# Mutating a minibinder against a sensory rhodopsin transducer

The target is a sensory rhodopsin transducer from Clostridia.

Target sequence: MCEEKGKKNWVFCDGDLPPAGDKEPYGHEALMVVNLNDETADLSIDILFEDKEPVRNITQKLEGQRVICIRLDKPIGDQKYKIPPGQYALVLHSNVPVVAVFGRLDVRQPNLAYYSVQGYAY

Starting minibinder: GLPEFLFEIVLAEVFDIDEDDEFYLLGAVSVEVDDNLVLYFVEILRKKNGKYEYYLLFVIVDLKKGTYTVQIIDKEESEDNN

Predicted starting complex, target first:
């Protein structure tokens, strides 16, 4: 008997890449994904926009009992997709339950603005 | 958030800290996976020798066993590099 840990689908509604800035720490966004199960997770990411067609099926594997930080300000997945400037939503699919957290560091203000949230999971 | 005492323990677990180090907690989020398992994602800024380094730490706390693990899952260092 085992309890599955996590969910297979996740939605993050508030993507909006900040500028990196001139020096560390650089502004960015990240998707953190944890696989607490033993099976390899086959991750698939869709990027949804307000006014154009989604980009779908950005793939990434995550072995059992591992964590990954996917920097969203860099090319992502096997396809090396670069998210364009502007607002976006991120939908994460996995064949094995995972835990997902989204974070943003915005350095445009004198006090660094950190934001992180656990997504809507189903 | 991250309990204050855990922050110091976590840093000591991951870094070889000396008198030139300063650490700043940028933020943390917790995820309660179940009654016995809590995950933390902790963003920190390390200042060493006038340079800033960014780290994202992943902490697993097993409340049943009273144990924890820590690992660095993202980092940015000054471009002066190494």
């Amino acid at each position: 008997m085992c309890e599955e840990k996590g969910k297979k689908n996740w939605v993050f509604c508030d993507g909006d890449l900040p500028p990196a800035g001139d020096k560390e720490p650089y502004g960015h966004e990240a998707l953190m994904v944890v696989n607490l199960n033993d099976e390899t997770a086959d991750l698939s990411i869709d990027i949804l926009f307000e006014d154009k067609e989604p980009v779908r099926n950005i793939t990434q594997k995550l072995e059992g009992q591992r964590v990954i930080c996917i920097r969203l300000d860099k090319p992502i997945g096997d396809q090396k997709y670069k998210i364009p400037p502007g607002q976006y939503a991120l939908v994460l699919h996995s064949n094995v339950p995972v835990v997902a957290v989204f974070g943003r560091l915005d350095v445009r203000q004198p006090n660094l603005a950190y934001y992180s949230v656990q997504g809507y999971a189903y | 958030g991250l309990p204050e005492f855990l922050f110091e323990i976590v840093l000591a677990e991951v870094f070889d800290i000396d008198e030139d180090d300063e650490f700043y907690l940028l933020g943390a989020v917790s995820v309660e996976v179940d009654d016995n398992l809590v995950l933390y994602f902790v963003e920190i800024l390390r200042k060493k020798n006038g340079k800033y380094e960014y780290y994202l730490l992943f902490v697993i706390v097993d409340l049943k066993k009273g144990t924890y693990t820590v690992q660095i899952i993202d980092k940015e260092e000054s471009e002066d590099n190494n």

All structures and binding outcomes here are computed predictions, not measurements.

## Round 1: V29L/E76Q

With V29L/E76Q, the design is expected to be a stronger binder, and it becomes the running best. On the binder's first strand, Val29 rests against target Ser116, while the longer leucine reaches Val101, Val117 and Gln118.

On the fourth strand, binder Glu76 forms a salt bridge with target Arg71 but sits near the like charge of Glu24. Neutral glutamine gives up both interactions and hydrogen-bonds to the target's His28 and Tyr26 backbone. Either mutation could account for the gain.

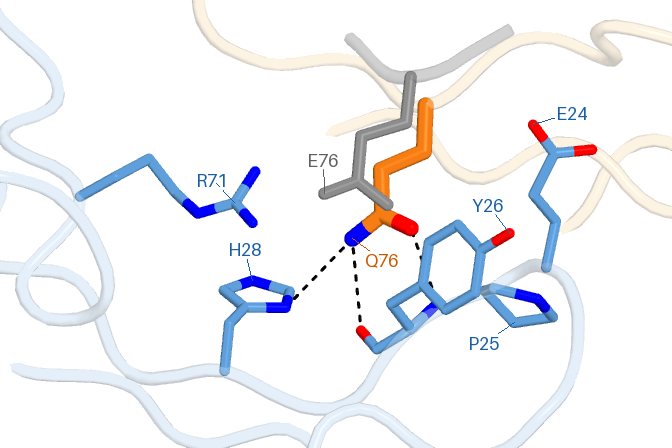
E76Q beside target Glu24, Tyr26, His28 and Arg71, with the old side chain gray, the new one orange and target residues blue. The close-ups each come from a single predicted structure, whose polar contacts are dashed; only those that persist from model to model count as bonds in the text.

## Round 2: Y54F/E77K

Y54F/E77K leaves the design about as likely to bind, by the model, so the running best stays. Without its hydroxyl, the binder's ring at 54 keeps target Leu105 and trades His28 for Leu112. Binder Glu77, in a loop, only grazes target Glu24, and lysine finds no lasting partner, which may be why reversing the charge matters little.

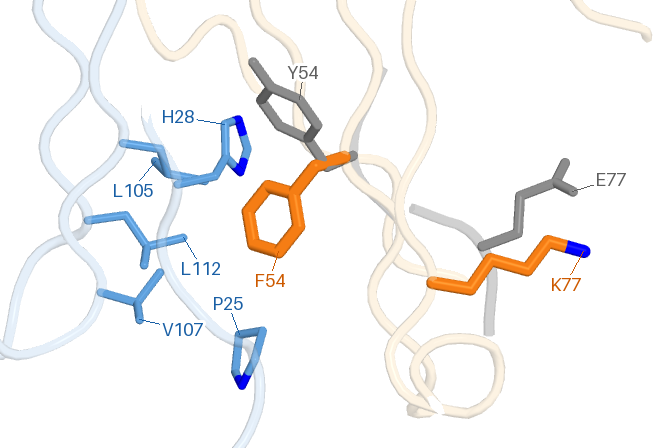
Y54F and E77K with target His28, Leu105 and Leu112.

## Round 3: D74E/Q76E

D74E/Q76E is expected to give a weaker binder and is dropped. Binder Glu74 preserves the aspartate's salt bridge to target Arg71. Binder Glu76 also pairs with that arginine, but loses the glutamine's hydrogen bonds and its packing against target Pro25 and Tyr26. The added charge pairing apparently fails to cover the losses.

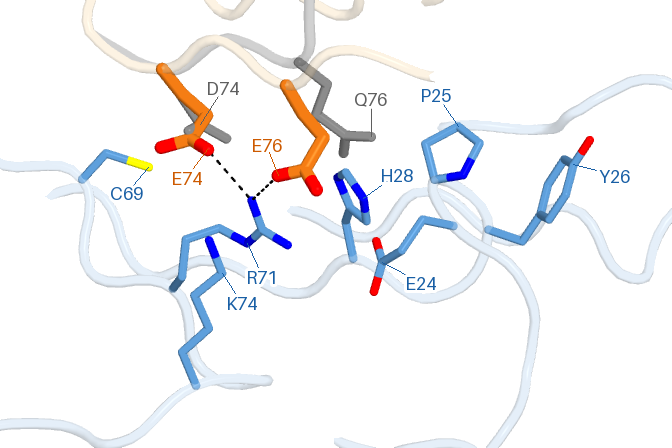
D74E and Q76E among target Pro25, Tyr26, His28, Cys69 and Arg71.

## Round 4: L29F/D74L

By the model, L29F/D74L is less likely to bind than the running best. Binder Phe29 keeps the leucine's partners and adds target Ser116. Binder Leu74 still lies against target Cys69 and Arg71 but cannot form a salt bridge, and binder Gln76 loses its bond to the target backbone. These polar losses are a plausible cause, though the larger ring may contribute.

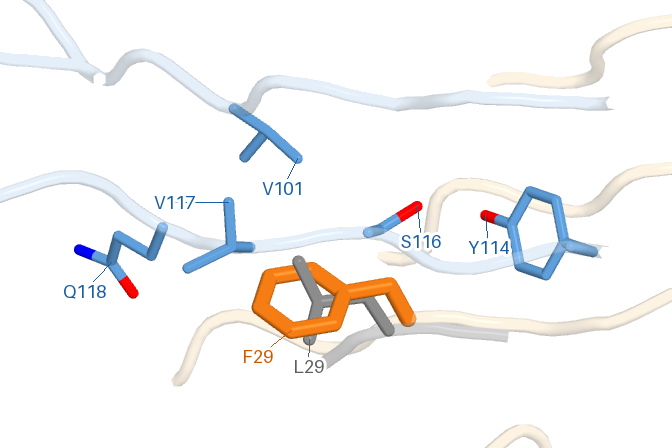
L29F with target Val101, Ser116, Val117 and Gln118.

## Round 5: V31S/D34Y

V31S/D34Y makes the design far less likely to bind, by the model. In the running best, binder Val31 touches target Gln118, and binder Asp34 pairs with target Lys5. The variant cannot be placed reliably, so its contacts are unknown. Removing both nonpolar surface and a charge pair may loosen the first strand.

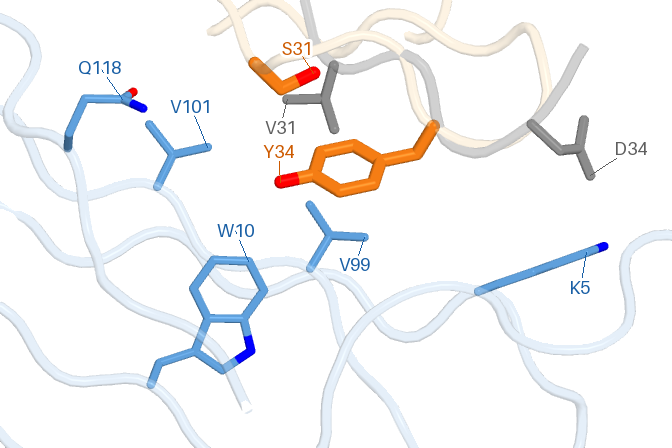
V31S and D34Y with target Lys5, Val99 and Gln118.

## Round 6: V33W/F41L

A much weaker binder is expected from V33W/F41L. Before the change, binder Val33 meets target Lys5 and Leu36, while binder Phe41, on the second strand, covers a hydrophobic patch of target Met32, Val34 and Val101. No trustworthy arrangement emerges afterward. Tryptophan may be too bulky, leucine may cover too little of the patch, or both.

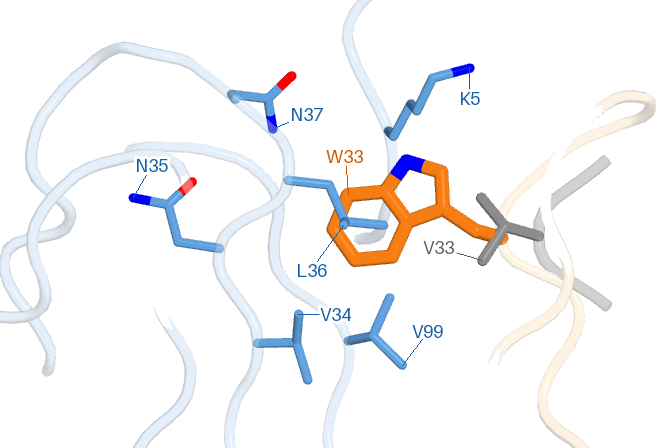
V33W, with the variant overlaid on the earlier design's pose, near target Lys5, Val34 and Leu36.

## Round 7: L45E/Q71S

The L45E/Q71S variant is less likely to bind, by the model, and is set aside. Binder Leu45 sits against target Pro25 and Leu112, nonpolar partners that glutamate fails to hold. Binder Gln71 only brushes target Val67, and serine makes no stable contact. Position 45 has more to lose, making it the likelier cause.

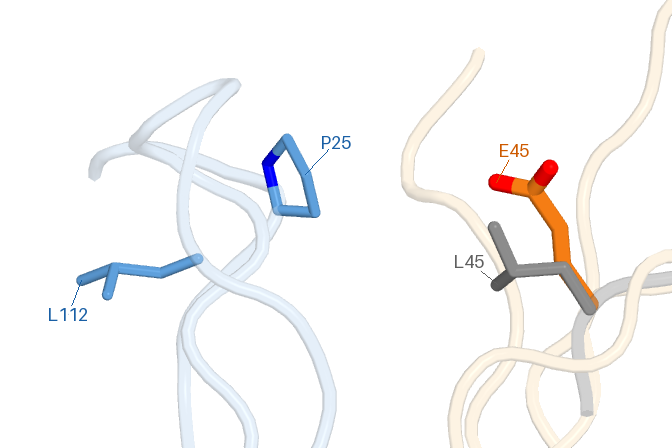
L45E with target Pro25 and Leu112.

## Round 8: Q76D/E79D

Q76D/E79D is expected to bind about as well as the running best, which stays in place. Binder Asp76 exchanges the glutamine's hydrogen bonds for a salt bridge to target Arg71 and, unlike the glutamate in round 3, still touches Tyr26. In the binder's loop, Asp79 no longer has Glu79's close approach to the like-charged target Glu24. Gains and losses may cancel.

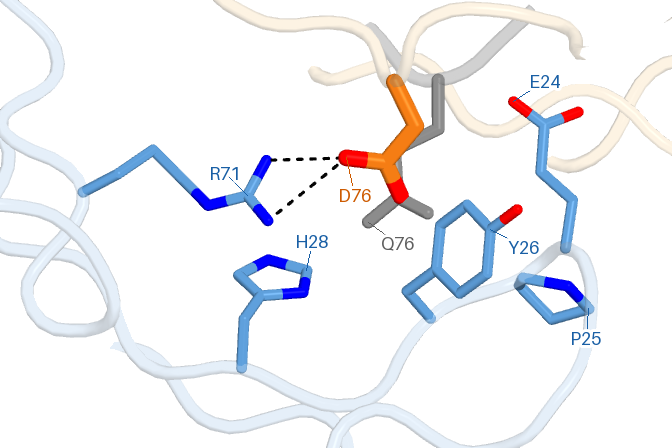
Q76D with target Tyr26, His28 and Arg71.

## Round 9: D74Y/E79A

With D74Y/E79A, the design is expected to be a far weaker binder. Binder Tyr74 keeps target Cys69 and Arg71 as neighbors, but offers the arginine a hydrogen bond in place of a salt bridge. Binder Leu45 and Gln76 also let go of target Pro25, and binder Leu56 leaves Cys69. Ala79 removes a binder charge near target Glu24 and makes no lasting contact, so suspicion falls on the bulky, neutral tyrosine.

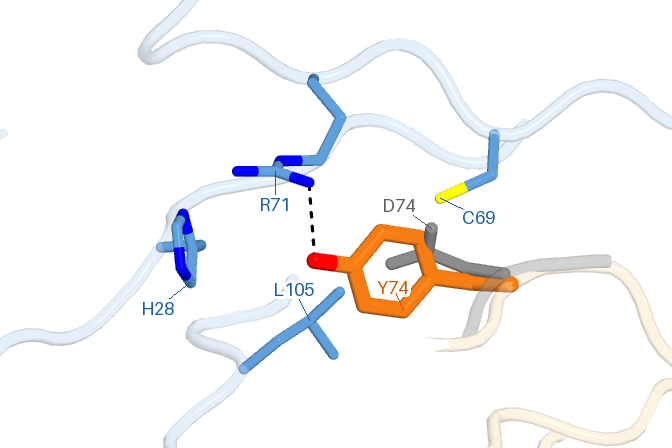
D74Y with target His28, Cys69 and Arg71.

## Round 10: L26K/F41L

L26K/F41L is much less likely to bind, by the model. Binder Leu26 normally leans on target Tyr114, and lysine brings a charge to that nonpolar contact. Binder position 41 again loses its ring over target Met32, Val34 and Val101. As in round 6, the complex is too uncertain to read, which points toward the shared F41L without clearing L26K.

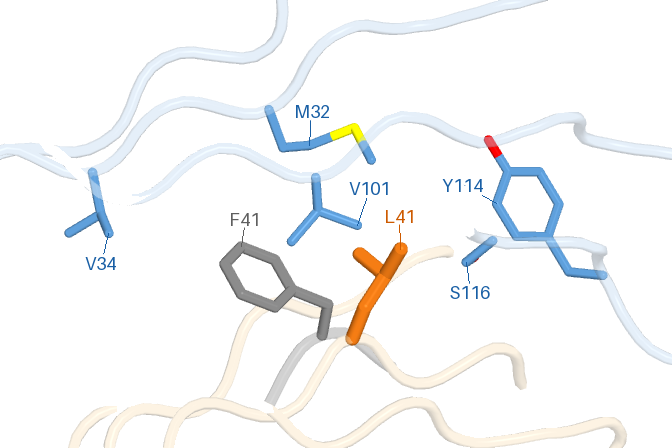
F41L with target Met32, Val34 and Val101.

## Round 11: L26F/E43F

Neither a stronger nor a weaker binder is expected from L26F/E43F, and it is not kept. Binder Phe26 reaches target Leu105 and Leu112, and its backbone hydrogen-bonds to that of Tyr114. Binder Phe43 lies against target Met32, Tyr114 and Ser116 but lacks the glutamate's hydrogen bond to Tyr114. Meanwhile, binder Tyr54 and Gln76 lose some packing, so the new rings may mostly redistribute contact.

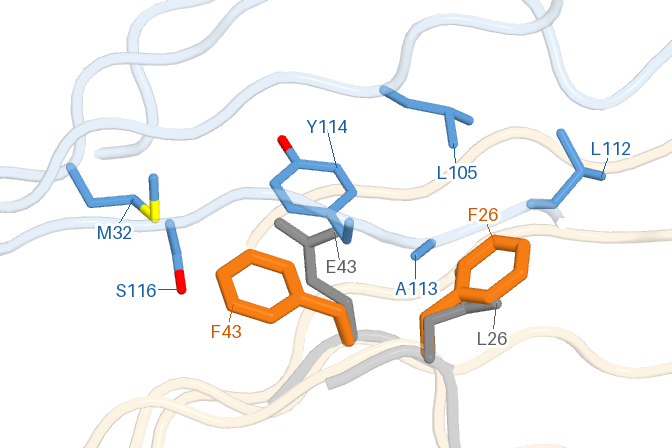
L26F and E43F with target Met32, Leu105, Leu112 and Tyr114.

## Round 12: A28L/V31F

A28L/V31F leaves the design less likely to bind, by the model. Binder position 28 has no persistent target partner as either residue. Binder Phe31 keeps the valine's contact with target Gln118 and adds Val99, while binder Leu29 loses Gln118. The ring might crowd its neighbor, but the contacts do not clearly explain the decline.

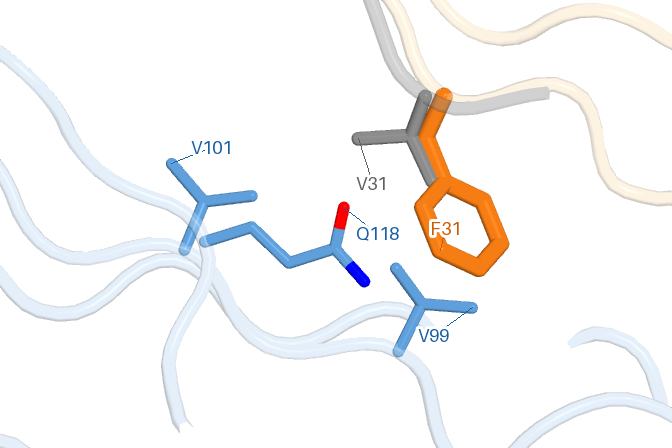
V31F with target Val99, Val101 and Gln118.

## Round 13: F41L/Q76Y

F41L/Q76Y is expected to be a much weaker binder. It replaces both the binder's ring over the hydrophobic patch and the glutamine that bonds to target Tyr26 and His28, and no dependable complex results. Every variant carrying F41L has fared this way, suggesting that Phe41 is an anchor, although the mutation is never tested alone.

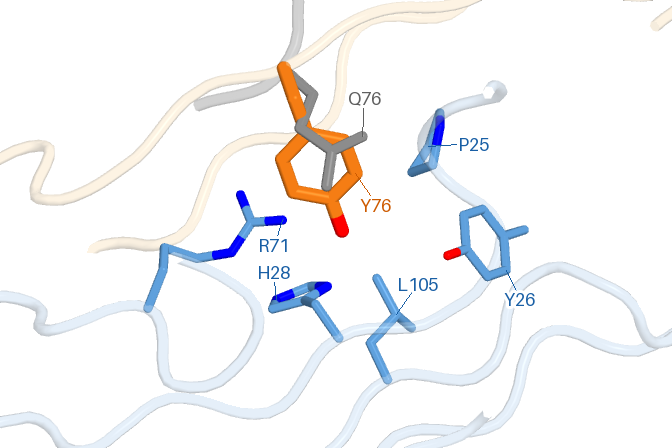
Q76Y with target Pro25, Tyr26 and His28.

## Round 14: E43A/F58L

E43A/F58L is more likely to bind, by the model, and becomes the running best. Binder Ala43 still touches target Tyr114, without the glutamate's hydrogen bond. On the third strand, binder Leu58 keeps target Val67 but gives up Val34. Nearby, binder Ile73 gains target Met32, and binder Leu56 loses Cys69.

The contacts alone do not explain the gain. Smaller side chains may let the surfaces settle together, or alanine may avoid the cost of partly burying a charge.

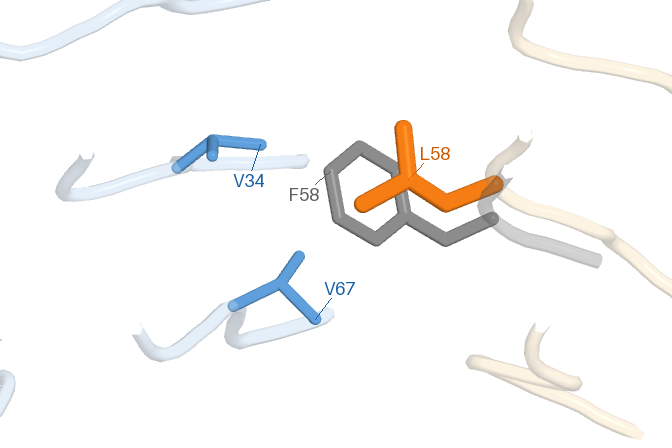
F58L with target Val34 and Val67.

## Round 15: G27N/D74E

Adding G27N/D74E to the new running best is expected to give a far weaker binder. Beforehand, binder Gly27 just skims target Tyr114, and binder Asp74 touches target Cys69 and pairs with Arg71. The variant has no reliable placement. Glutamate preserves the charge at 74, so one possibility is that position 27 lacks room for asparagine.

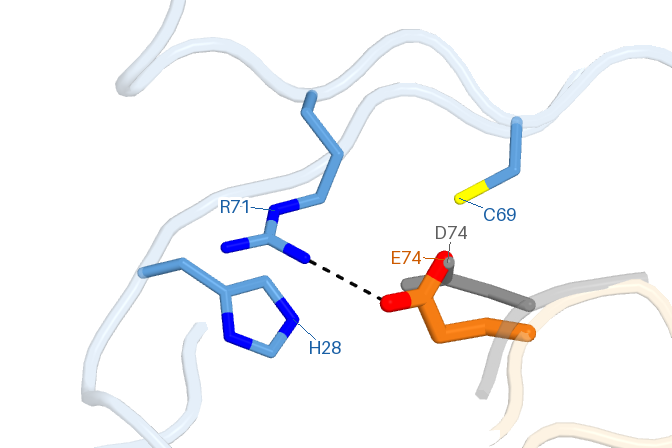
D74E with target His28, Cys69 and Arg71.

## Round 16: Y52K/Y54F

By the model, Y52K/Y54F is about as likely to bind as the running best, and it is not carried forward. Binder Tyr52 hardly reaches target Glu24 and Pro25, whereas lysine rests on Pro25 and hydrogen-bonds to the Pro110 backbone. Binder Phe54 retains target Pro25, His28 and Leu105 and adds Tyr114. These extra contacts, along with new ones to target Asn111, bring no clear predicted benefit.

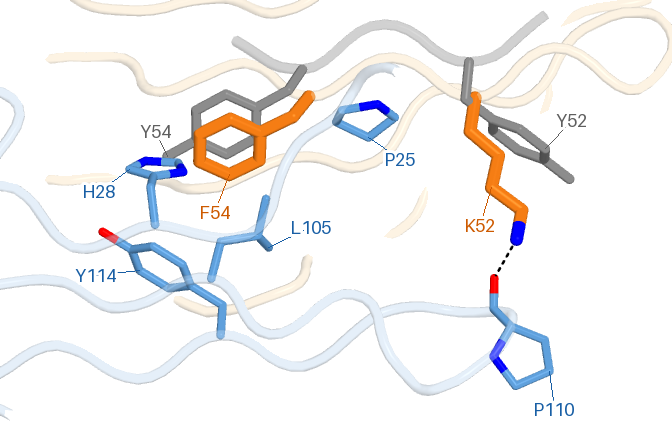
Y52K and Y54F with target Pro25, His28, Leu105, Pro110 and Tyr114.

## Round 17: Y54F/D74E

Y54F/D74E is expected to bind with similar strength, so the running best stands. Binder Phe54 packs as in the previous round. Binder Glu74 keeps target Cys69 and the Arg71 salt bridge, and adds a hydrogen bond to His28. Glutamate is therefore tolerated here, hinting that the declines in rounds 3 and 15 depend on the accompanying mutations.

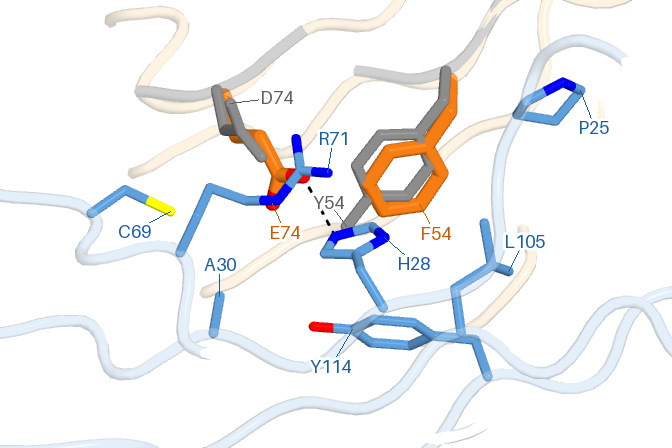
Y54F and D74E with target His28, Cys69, Arg71, Leu105 and Tyr114.

## The final design

The overall best comes from round 14 and carries V29L/E43A/F58L/E76Q. It is expected to be a far stronger binder than the starting design, and its interface is predicted with confidence.

Final sequence: GLPEFLFEIVLAEVFDIDEDDEFYLLGALSVEVDDNLVLYFVAILRKKNGKYEYYLLLVIVDLKKGTYTVQIIDKQESEDNN

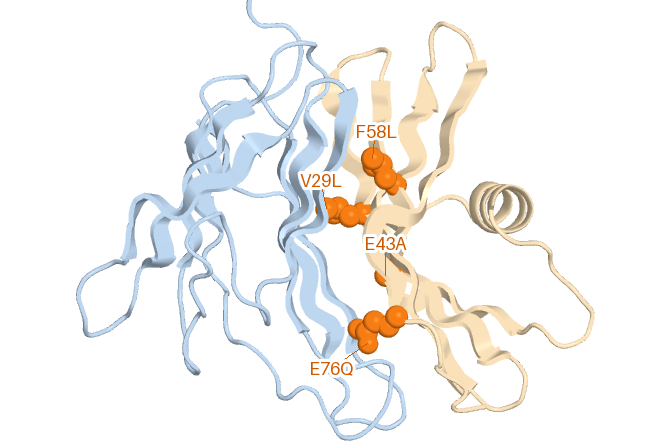
The whole final complex, with the target pale blue, the binder pale orange and side chains that differ from the start as orange spheres.

## What this target wants from a binder

The predictions favor a largely nonpolar sheet laid across the target's strands. Its apparent anchor is the aromatic binder Phe41, over target Met32, Val34 and Val101. Moderate aliphatic side chains suit the surroundings: binder Leu29 against target Val101 and Val117, binder Leu45 against Pro25 and Leu112, and binder Leu58 and Ile73 against Val67. Alanine suffices at binder position 43, and either tyrosine or phenylalanine serves at 54.

At the polar edge, the predictions favor an acidic residue at binder position 74 to pair with target Arg71. Glutamine at binder position 76 supplies hydrogen bonds to target His28 and the Tyr26 backbone, though aspartate does about as well alongside E79D.

The changes to avoid are inferred from paired mutations. The predictions argue most consistently against shrinking binder Phe41 to leucine or removing the charge at 74. They also disfavor variants with charges at 26 or 45, asparagine at 27, serine or phenylalanine at 31, or large aromatics at 33 or 34. Adding bulk or contacts does not reliably improve predicted binding to this surface.